The target is a carrier domain-containing protein from Streptomycetaceae.

Target sequence: MTEDEIRAAVREVALEILELEPEELADEADLEDLGGDSIMRLELVSALQQRLGVRYTVDDEVRINSVKSAVEITQNVLAS

Starting antibody Fv: VH: EVQLVESGGGLVQPGGSLRLSCAASGFTLSSYAMHWVRQAPGKGLEWVGWIQAYNGRTDYADSVKGRFTISADTSKNTAYLQMNSLRAEDTAVYYCARIDLISSYWGQGTLVTVSS VL: DIQMTQSPSSLSASVGDRVTITCRASQDIIIFLAWYQQKPGKAPKLLIYSTSRLQSGVPSRFSGSGSGTDFTLTISSLQPEDFATYYCQQRYDLGFTFGQGTKVEIK

Computed backbone of the complex, before any changes:
């Protein structure tokens, strides 16, 4: 999968879960600052695992806190 | 638009084999986990298994483990369900589906009848 | 496997009735519970995910609640198009499992 495909998947899921418009979601922004709570973070991680058929480690999950970090972590998981 | 089309269903004798196909369009199959779900006549939905075509990882329900194999051909954007050692209780409509937390796309199903 | 048990297996109701269907998981699935509607000859349609989040295009008379092991689907005022079979599905792990279904019939 390309980085752009991963970013598109991450953004689609995050926009749905956080109920944001595309212009409200900057890739570098901390999802907690955008209204994401701990349950919404679980939903984001779960949605990515289900869509992409991947399993994140606990360390991966803790480090997913923005679109940017989700893309980077997912690239590493898919590459291994 | 996302479309999934199952094919290959039919009548087969107990102990026989059958291969189902799931042709995907409107998305790249290797970018998504794909599922098989079946429904016996007049009964409920039963999850069969899943595949991630990008890496070939699979898992199966206990009821079919060892008898069924899920595979994919990414060049044809198609997933497959190989069913071996078929039993009467495997009689069902078989769906392929792209399911994740926020979305659910299903084919229309293909009927498999296992009967003498 | 996570076992999902729905109650009741069937019910009879009239247009305008409030309908409640329950689903119990054999283990804690947090909030990862989905509800589907299925009509004869059709593939299932997703209504609700994450216990209470309404899928786009699903009427607001459908709602979901619960957490952990006990979950409820509610139809606040049953409409003629709502006579169908309803399934819960756990999405806690990738090996999804379904409840046995609840058939909602015309009284």
């Amino acid at each position: 999968m390309t980085e752009d495909e991963i970013r598109a998947a991450v953004r689609e899921v995050a926009l749905e879960i956080l109920e944001l418009e595309p212009e409200e979601l900057a890739d570098e922004a901390d999802l907690e600052d955008l209204g994401g709570d701990s349950i919404m973070r679980l939903e984001l991680v779960s949605a990515l695992q289900q869509r992409l058929g991947v399993r994140y480690t606990v360390d991966d999950e803790v480090r997913i806190n923005s679109v940017k970090s989700a893309v980077e972590i997912t690239q590493n998981v898919l590459a291994s | 638009e996302v479309q999934l089309v199952e094919s290959g269903g039919g009548l087969v004798q107990p102990g026989g084999s059958l291969r189902l196909s799931c042709a995907a369009s409107g998305f790249t199959l290797s970018s998504y986990a794909m599922h098989w779900v079946r429904q016996a006549p007049g009964k409920g939905l039963e999850w069969v298994g899943w595949i991630q075509a990008y890496n070939g990882r699979t898992d199966y329900a206990d009821s079919v483990k060892g008898r069924f194999t899920i595979s994919a051909d990414t060049s044809k954007n198609t997933a497959y369900l190989q069913m071996n050692s078929l039993r009467a209780e495997d009689t069902a409509v078989y769906y392929c589906a792209r399911i994740d937390l926020i979305s659910s796309y299903w084919g229309q199903g293909t009927l498999v009848t296992v009967s003498s | 496997d996570i076992q999902m048990t729905q109650s009741p297996s069937s019910l009879s109701a009239s247009v305008g009735d409030r309908v409640t269907i329950t689903c119990r998981a054999s283990q804690d699935i947090i909030i990862f519970l989905a509800w589907y509607q299925q009509k004869p000859g059709k593939a299932p349609k997703l209504l609700i995910y994450s216990t209470s989040r309404l899928q786009s295009g699903v009427p607001s008379r459908f709602s979901g609640s619960g957490s952990g092991t006990d979950f409820t689907l509610t139809i606040s005022s049953l409409q003629p198009e709502d006579f169908a079979t309803y399934y819960c599905q756990q999405r806690y792990d990738l090996g999804f499992t379904f409840g046995q279904g609840t058939k909602v019939e015309i009284k």

Every structure here, and every gain, loss or tie in binding, is computed rather than measured.

The first candidate is L:R53L. (H: and L: mark the antibody's heavy and light chains, each numbered sequentially; target residues have no prefix.) This CDR-L2 arginine forms salt bridges with E19 and E43, rests against I17 and E43, and hydrogen-bonds to the I17 backbone. The predicted affinity with leucine falls far below that of the starting design, which remains our working design. The mutant cannot be placed reliably on the target, probably because leucine supplies neither the charge nor the hydrogen bond.

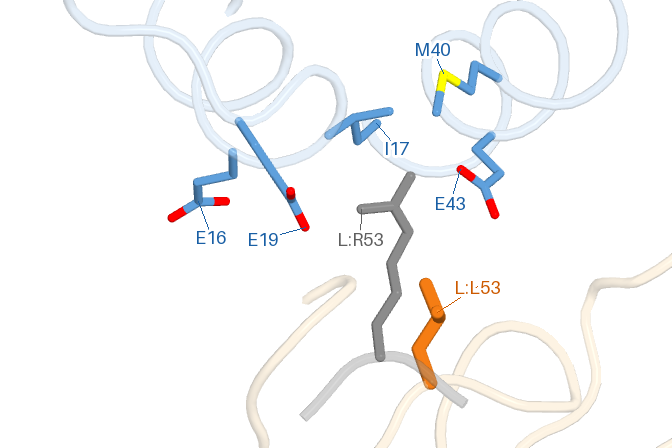
L:R53L near E16, I17, E19 and E43, with the old side chain gray, the new one orange and target residues blue. Each close-up shows one of several predicted models, with close polar atoms joined by dashes; the text counts only contacts that most of the models share.

H:S31F replaces a CDR-H1 serine that only grazes M1, E5, R51 and L52. With this mutation, the antibody is predicted to bind about as strongly as before, so serine stays. The ring settles against M1 and E5, but extra contact there seems to add little.

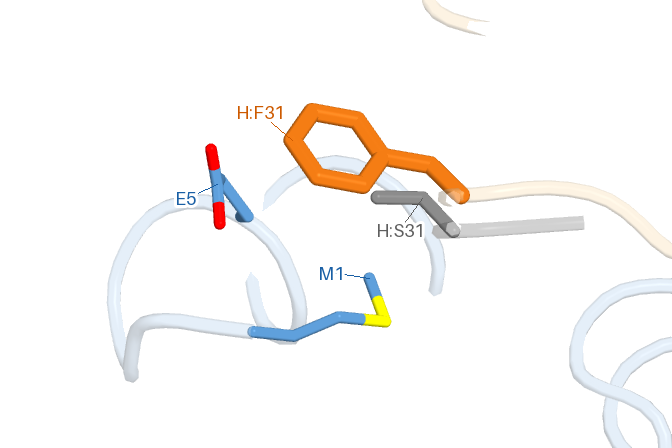
H:S31F beside target residues M1 and E5.

H:S31D gives the same lightly engaged position a negative charge. Relative to the working design, computed affinity drops sharply. The aspartate touches M1 but sits near E5, so charge repulsion may explain why a site that tolerates phenylalanine rejects it.

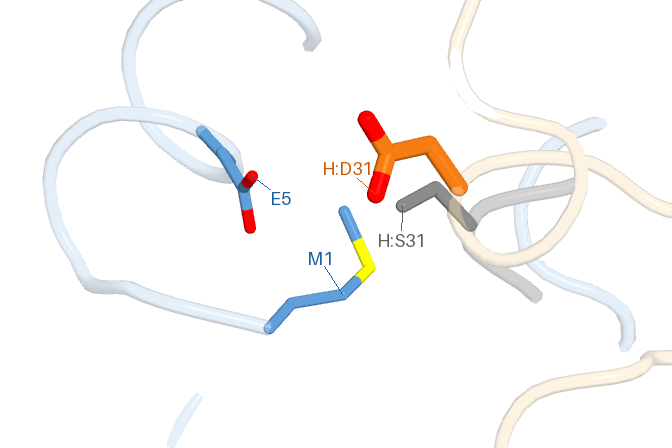
H:S31D with the target's M1 and E5.

Next, H:D100E lengthens a CDR-H3 aspartate that lies against Q50 and R51 and forms a salt bridge with the latter. This candidate is predicted to bind more weakly than the working design. Glutamate loses the bridge and ends up near the negatively charged E16, while CDR-H2 gives up contacts with L52 and L78. Keeping the charge is apparently not enough when its reach changes.

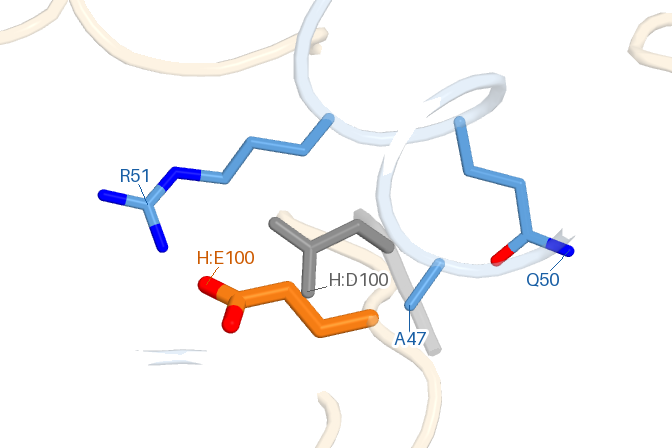
H:D100E alongside A47, Q50 and R51.

One position earlier, H:I99H swaps out an isoleucine that just brushes Q50. The variant shows much poorer predicted binding. Histidine hardly touches Q50 either, but the antibody shifts on the target and L:L94 loses contact with Q50. This position may help shape the loop, a job for which a polar ring could be ill suited.

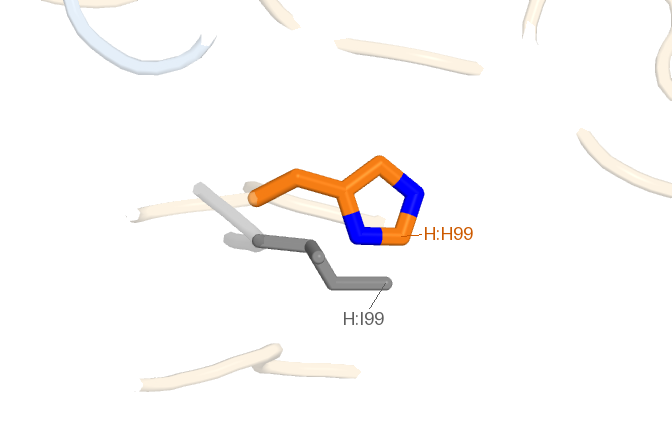
H:I99H, with no target residue near enough to draw.

In CDR-H2, H:N55H replaces an asparagine in faint contact with G53. The mutation makes modelled binding stronger and joins the working design. Histidine leans on L78 and hydrogen-bonds to its backbone, suggesting that the larger polar side chain reaches a partner that asparagine misses.

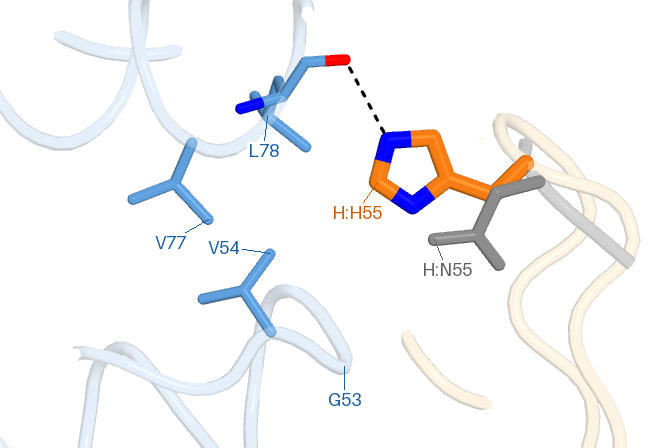
H:N55H near G53, V54, V77 and L78.

In the same loop, H:Q52Y changes a glutamine that sits against L52 and G53 and hydrogen-bonds to the L52 backbone. The expected affinity trails that of the new working design by a wide margin. Tyrosine still touches both residues and bonds to the Q50 backbone instead. However, the backbone hydrogen bond between H:A33 and R51 disappears, as does the contact of H:W50 with G53. The bulky ring probably displaces its neighbours, and a new bond from H:S31 to R51 does not appear to compensate.

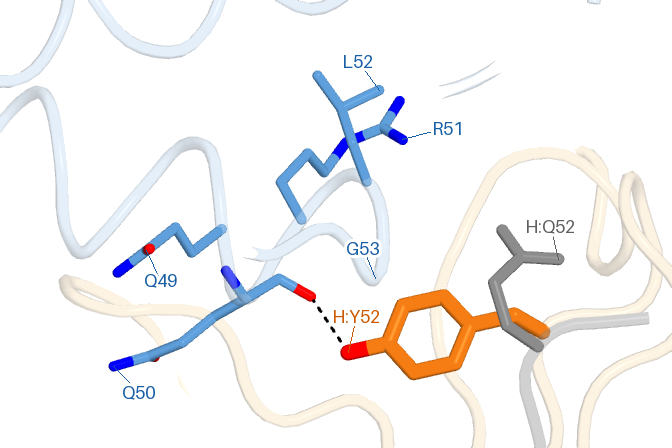
H:Q52Y beside the target stretch from Q49 to G53.

L:R91Q alters a CDR-L3 arginine that makes a backbone hydrogen bond with Q50. Carrying glutamine, the antibody is predicted to bind more strongly, and the working design now includes both this mutation and H:N55H. The Q50 bond persists, while H:I102 gains contact with I17 and L:Y49 nestles against E16. A smaller, neutral residue may let these neighbours settle closer to the target.

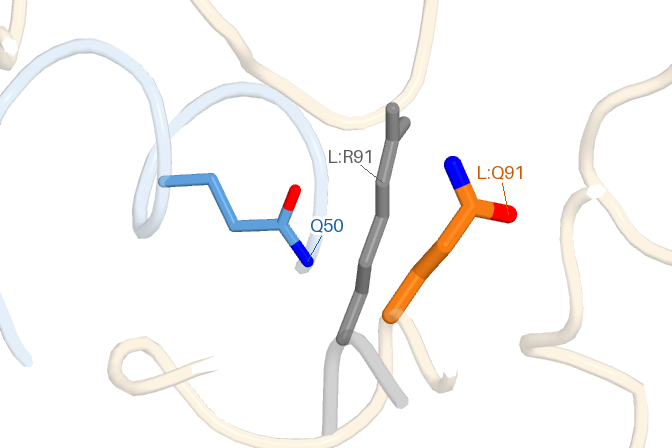
L:R91Q with target residue Q50.

L:Y49F removes the hydroxyl from that framework tyrosine, which both touches E16 and hydrogen-bonds to it. Computed affinity is roughly maintained, and the working design keeps tyrosine. Phenylalanine scarcely reaches E16, while L:L94 picks up a contact with Q49. Either the hydrogen bond is worth little or the new contact offsets its loss.

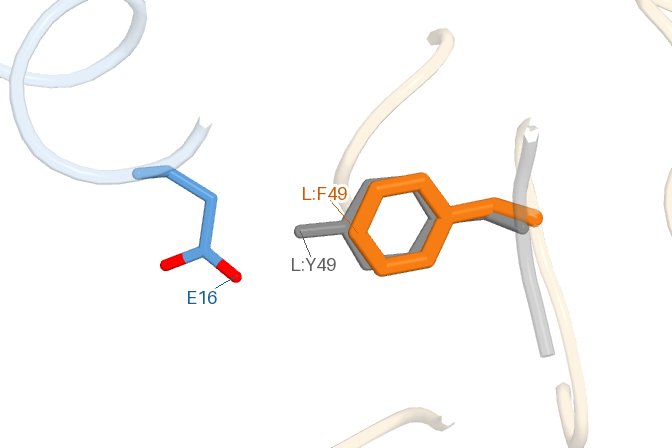
L:Y49F next to the target's E16.

L:S50N enlarges a CDR-L2 serine that hydrogen-bonds to E43. This candidate is expected to bind far more weakly than the working design. Yet asparagine keeps a bond to E43 and adds close contact with it. Across the interface, H:H55, which in the working design now bonds to the L52 and G53 backbones, switches back to L78. Crowding near E43 is possible, but the contacts do not clearly explain so large a loss.

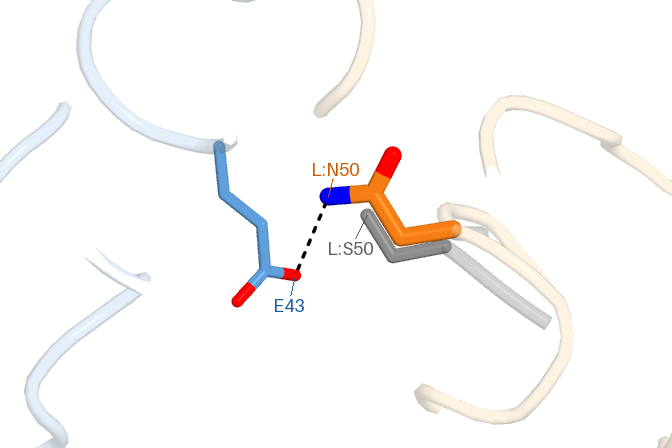
L:S50N beside target residue E43.

Back in CDR-H1, H:Y32K replaces a tyrosine lying against R51. The lysine variant shows much poorer binding in the prediction. It still touches R51, and the CDR-H2 hydrogen bonds rearrange. A plausible cause of the loss is the positive charge brought alongside the target's arginine.

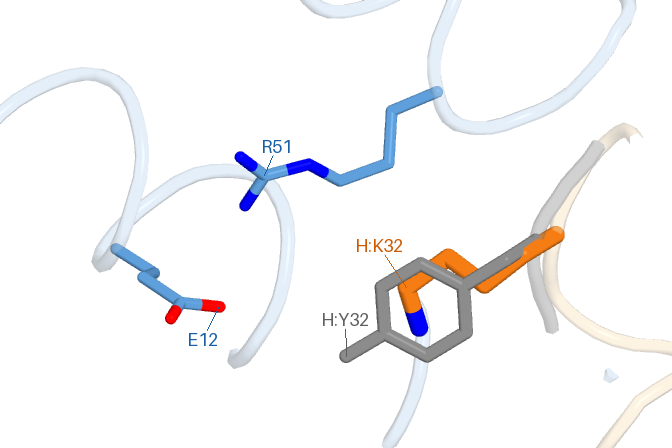
H:Y32K with E12 and R51 of the target.

H:D100T puts a neutral residue in place of the aspartate that contacts Q50 and pairs with R51. It makes predicted binding far weaker. Threonine touches R51 but cannot form the salt bridge, and a new hydrogen bond from H:Y32 to R51 seems a poor substitute. Together with the glutamate result, this suggests that the site needs both aspartate's charge and its length.

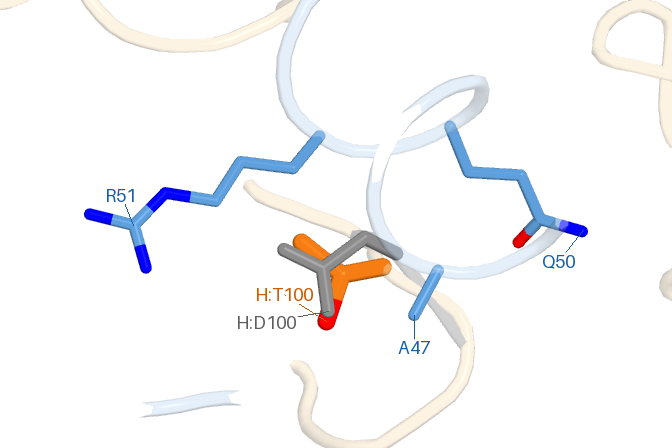
H:D100T near A47, Q50 and R51.

H:Y32V trades the tyrosine resting on R51 for a small, branched side chain. Its computed affinity about equals that of the working design, which is left unchanged. Valine keeps the R51 contact, so the ring looks dispensable and charge becomes the likelier problem with lysine. H:H55 switches to L78 here too, so that movement alone is unlikely to explain the earlier losses.

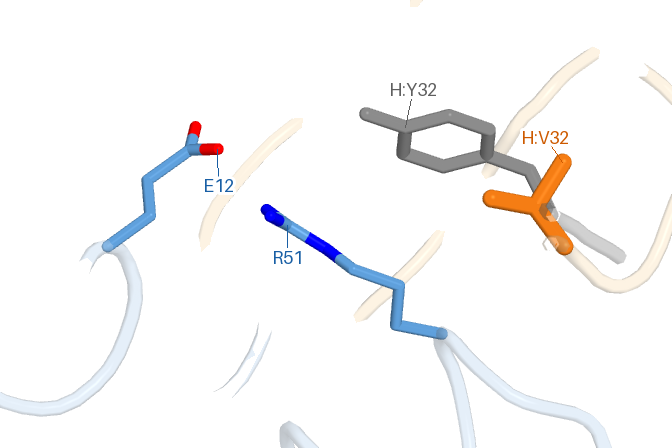
H:Y32V alongside the target's E12 and R51.

In CDR-L1, L:F32P replaces a phenylalanine spread across L42, E43 and S46. With proline, the antibody is predicted to bind less strongly. Only a glancing contact with E43 remains at this position, and L:I31 also loses its hold on E43. The missing ring, perhaps along with proline's backbone constraint, seems to outweigh a new salt bridge between L:D93 and R55.

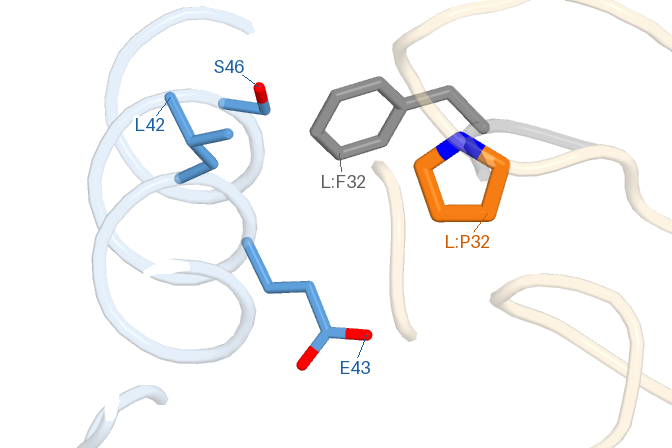
L:F32P with L42, E43 and S46.

H:I99V trims the CDR-H3 isoleucine that skims Q50. Modelled affinity stays near that of the working design, and isoleucine is retained. Valine likewise makes only faint contact with Q50, while L:R53 loses some packing against E43. Unlike histidine, valine is branched and hydrophobic, which may be enough to preserve the loop's shape.

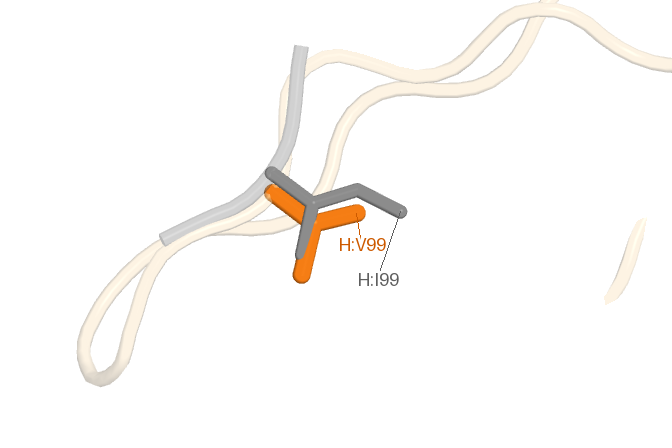
H:I99V, with no target residue close enough to appear.

The best design overall carries H:N55H and L:R91Q. It is predicted to bind far more strongly than the starting antibody, and its interface is modelled with confidence.

Final sequence: VH: EVQLVESGGGLVQPGGSLRLSCAASGFTLSSYAMHWVRQAPGKGLEWVGWIQAYHGRTDYADSVKGRFTISADTSKNTAYLQMNSLRAEDTAVYYCARIDLISSYWGQGTLVTVSS VL: DIQMTQSPSSLSASVGDRVTITCRASQDIIIFLAWYQQKPGKAPKLLIYSTSRLQSGVPSRFSGSGSGTDFTLTISSLQPEDFATYYCQQQYDLGFTFGQGTKVEIK

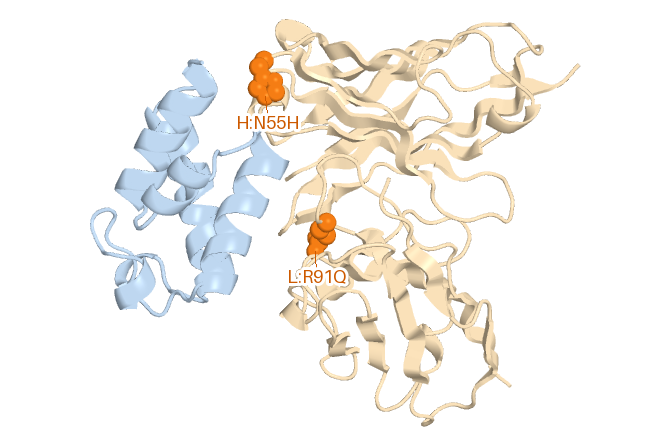
The whole final complex, with the target pale blue, the antibody pale orange and the H:N55H and L:R91Q side chains as orange spheres.

Against this target, the predictions favor a binder with carefully placed charges on either side of the site. One is the short acid H:D100, paired with R51. The other is L:R53, which reaches E19, E43 and the I17 backbone. Hydrophobic side chains cover the helices nearby: L:F32 lies over L42, E43 and S46, with further contacts from the untested H:L101 and H:I102.

The predicted gains come from H:H55, a polar ring able to bond to the target's backbone, and L:Q91, a neutral residue that seems to help its neighbours fit. The predictions also favor a small serine at L:50, glutamine over tyrosine at H:52, and a branched hydrophobic residue at H:99. There is more freedom at H:32, which accepts valine, and at H:31 and L:49, which accept phenylalanine.

The changes to avoid are those that break the salt bridges, put an acid near E5 or a base beside R51, or replace the L:F32 ring with proline. Added contact alone is a poor guide, since a larger side chain can touch more of this target and still lower predicted affinity.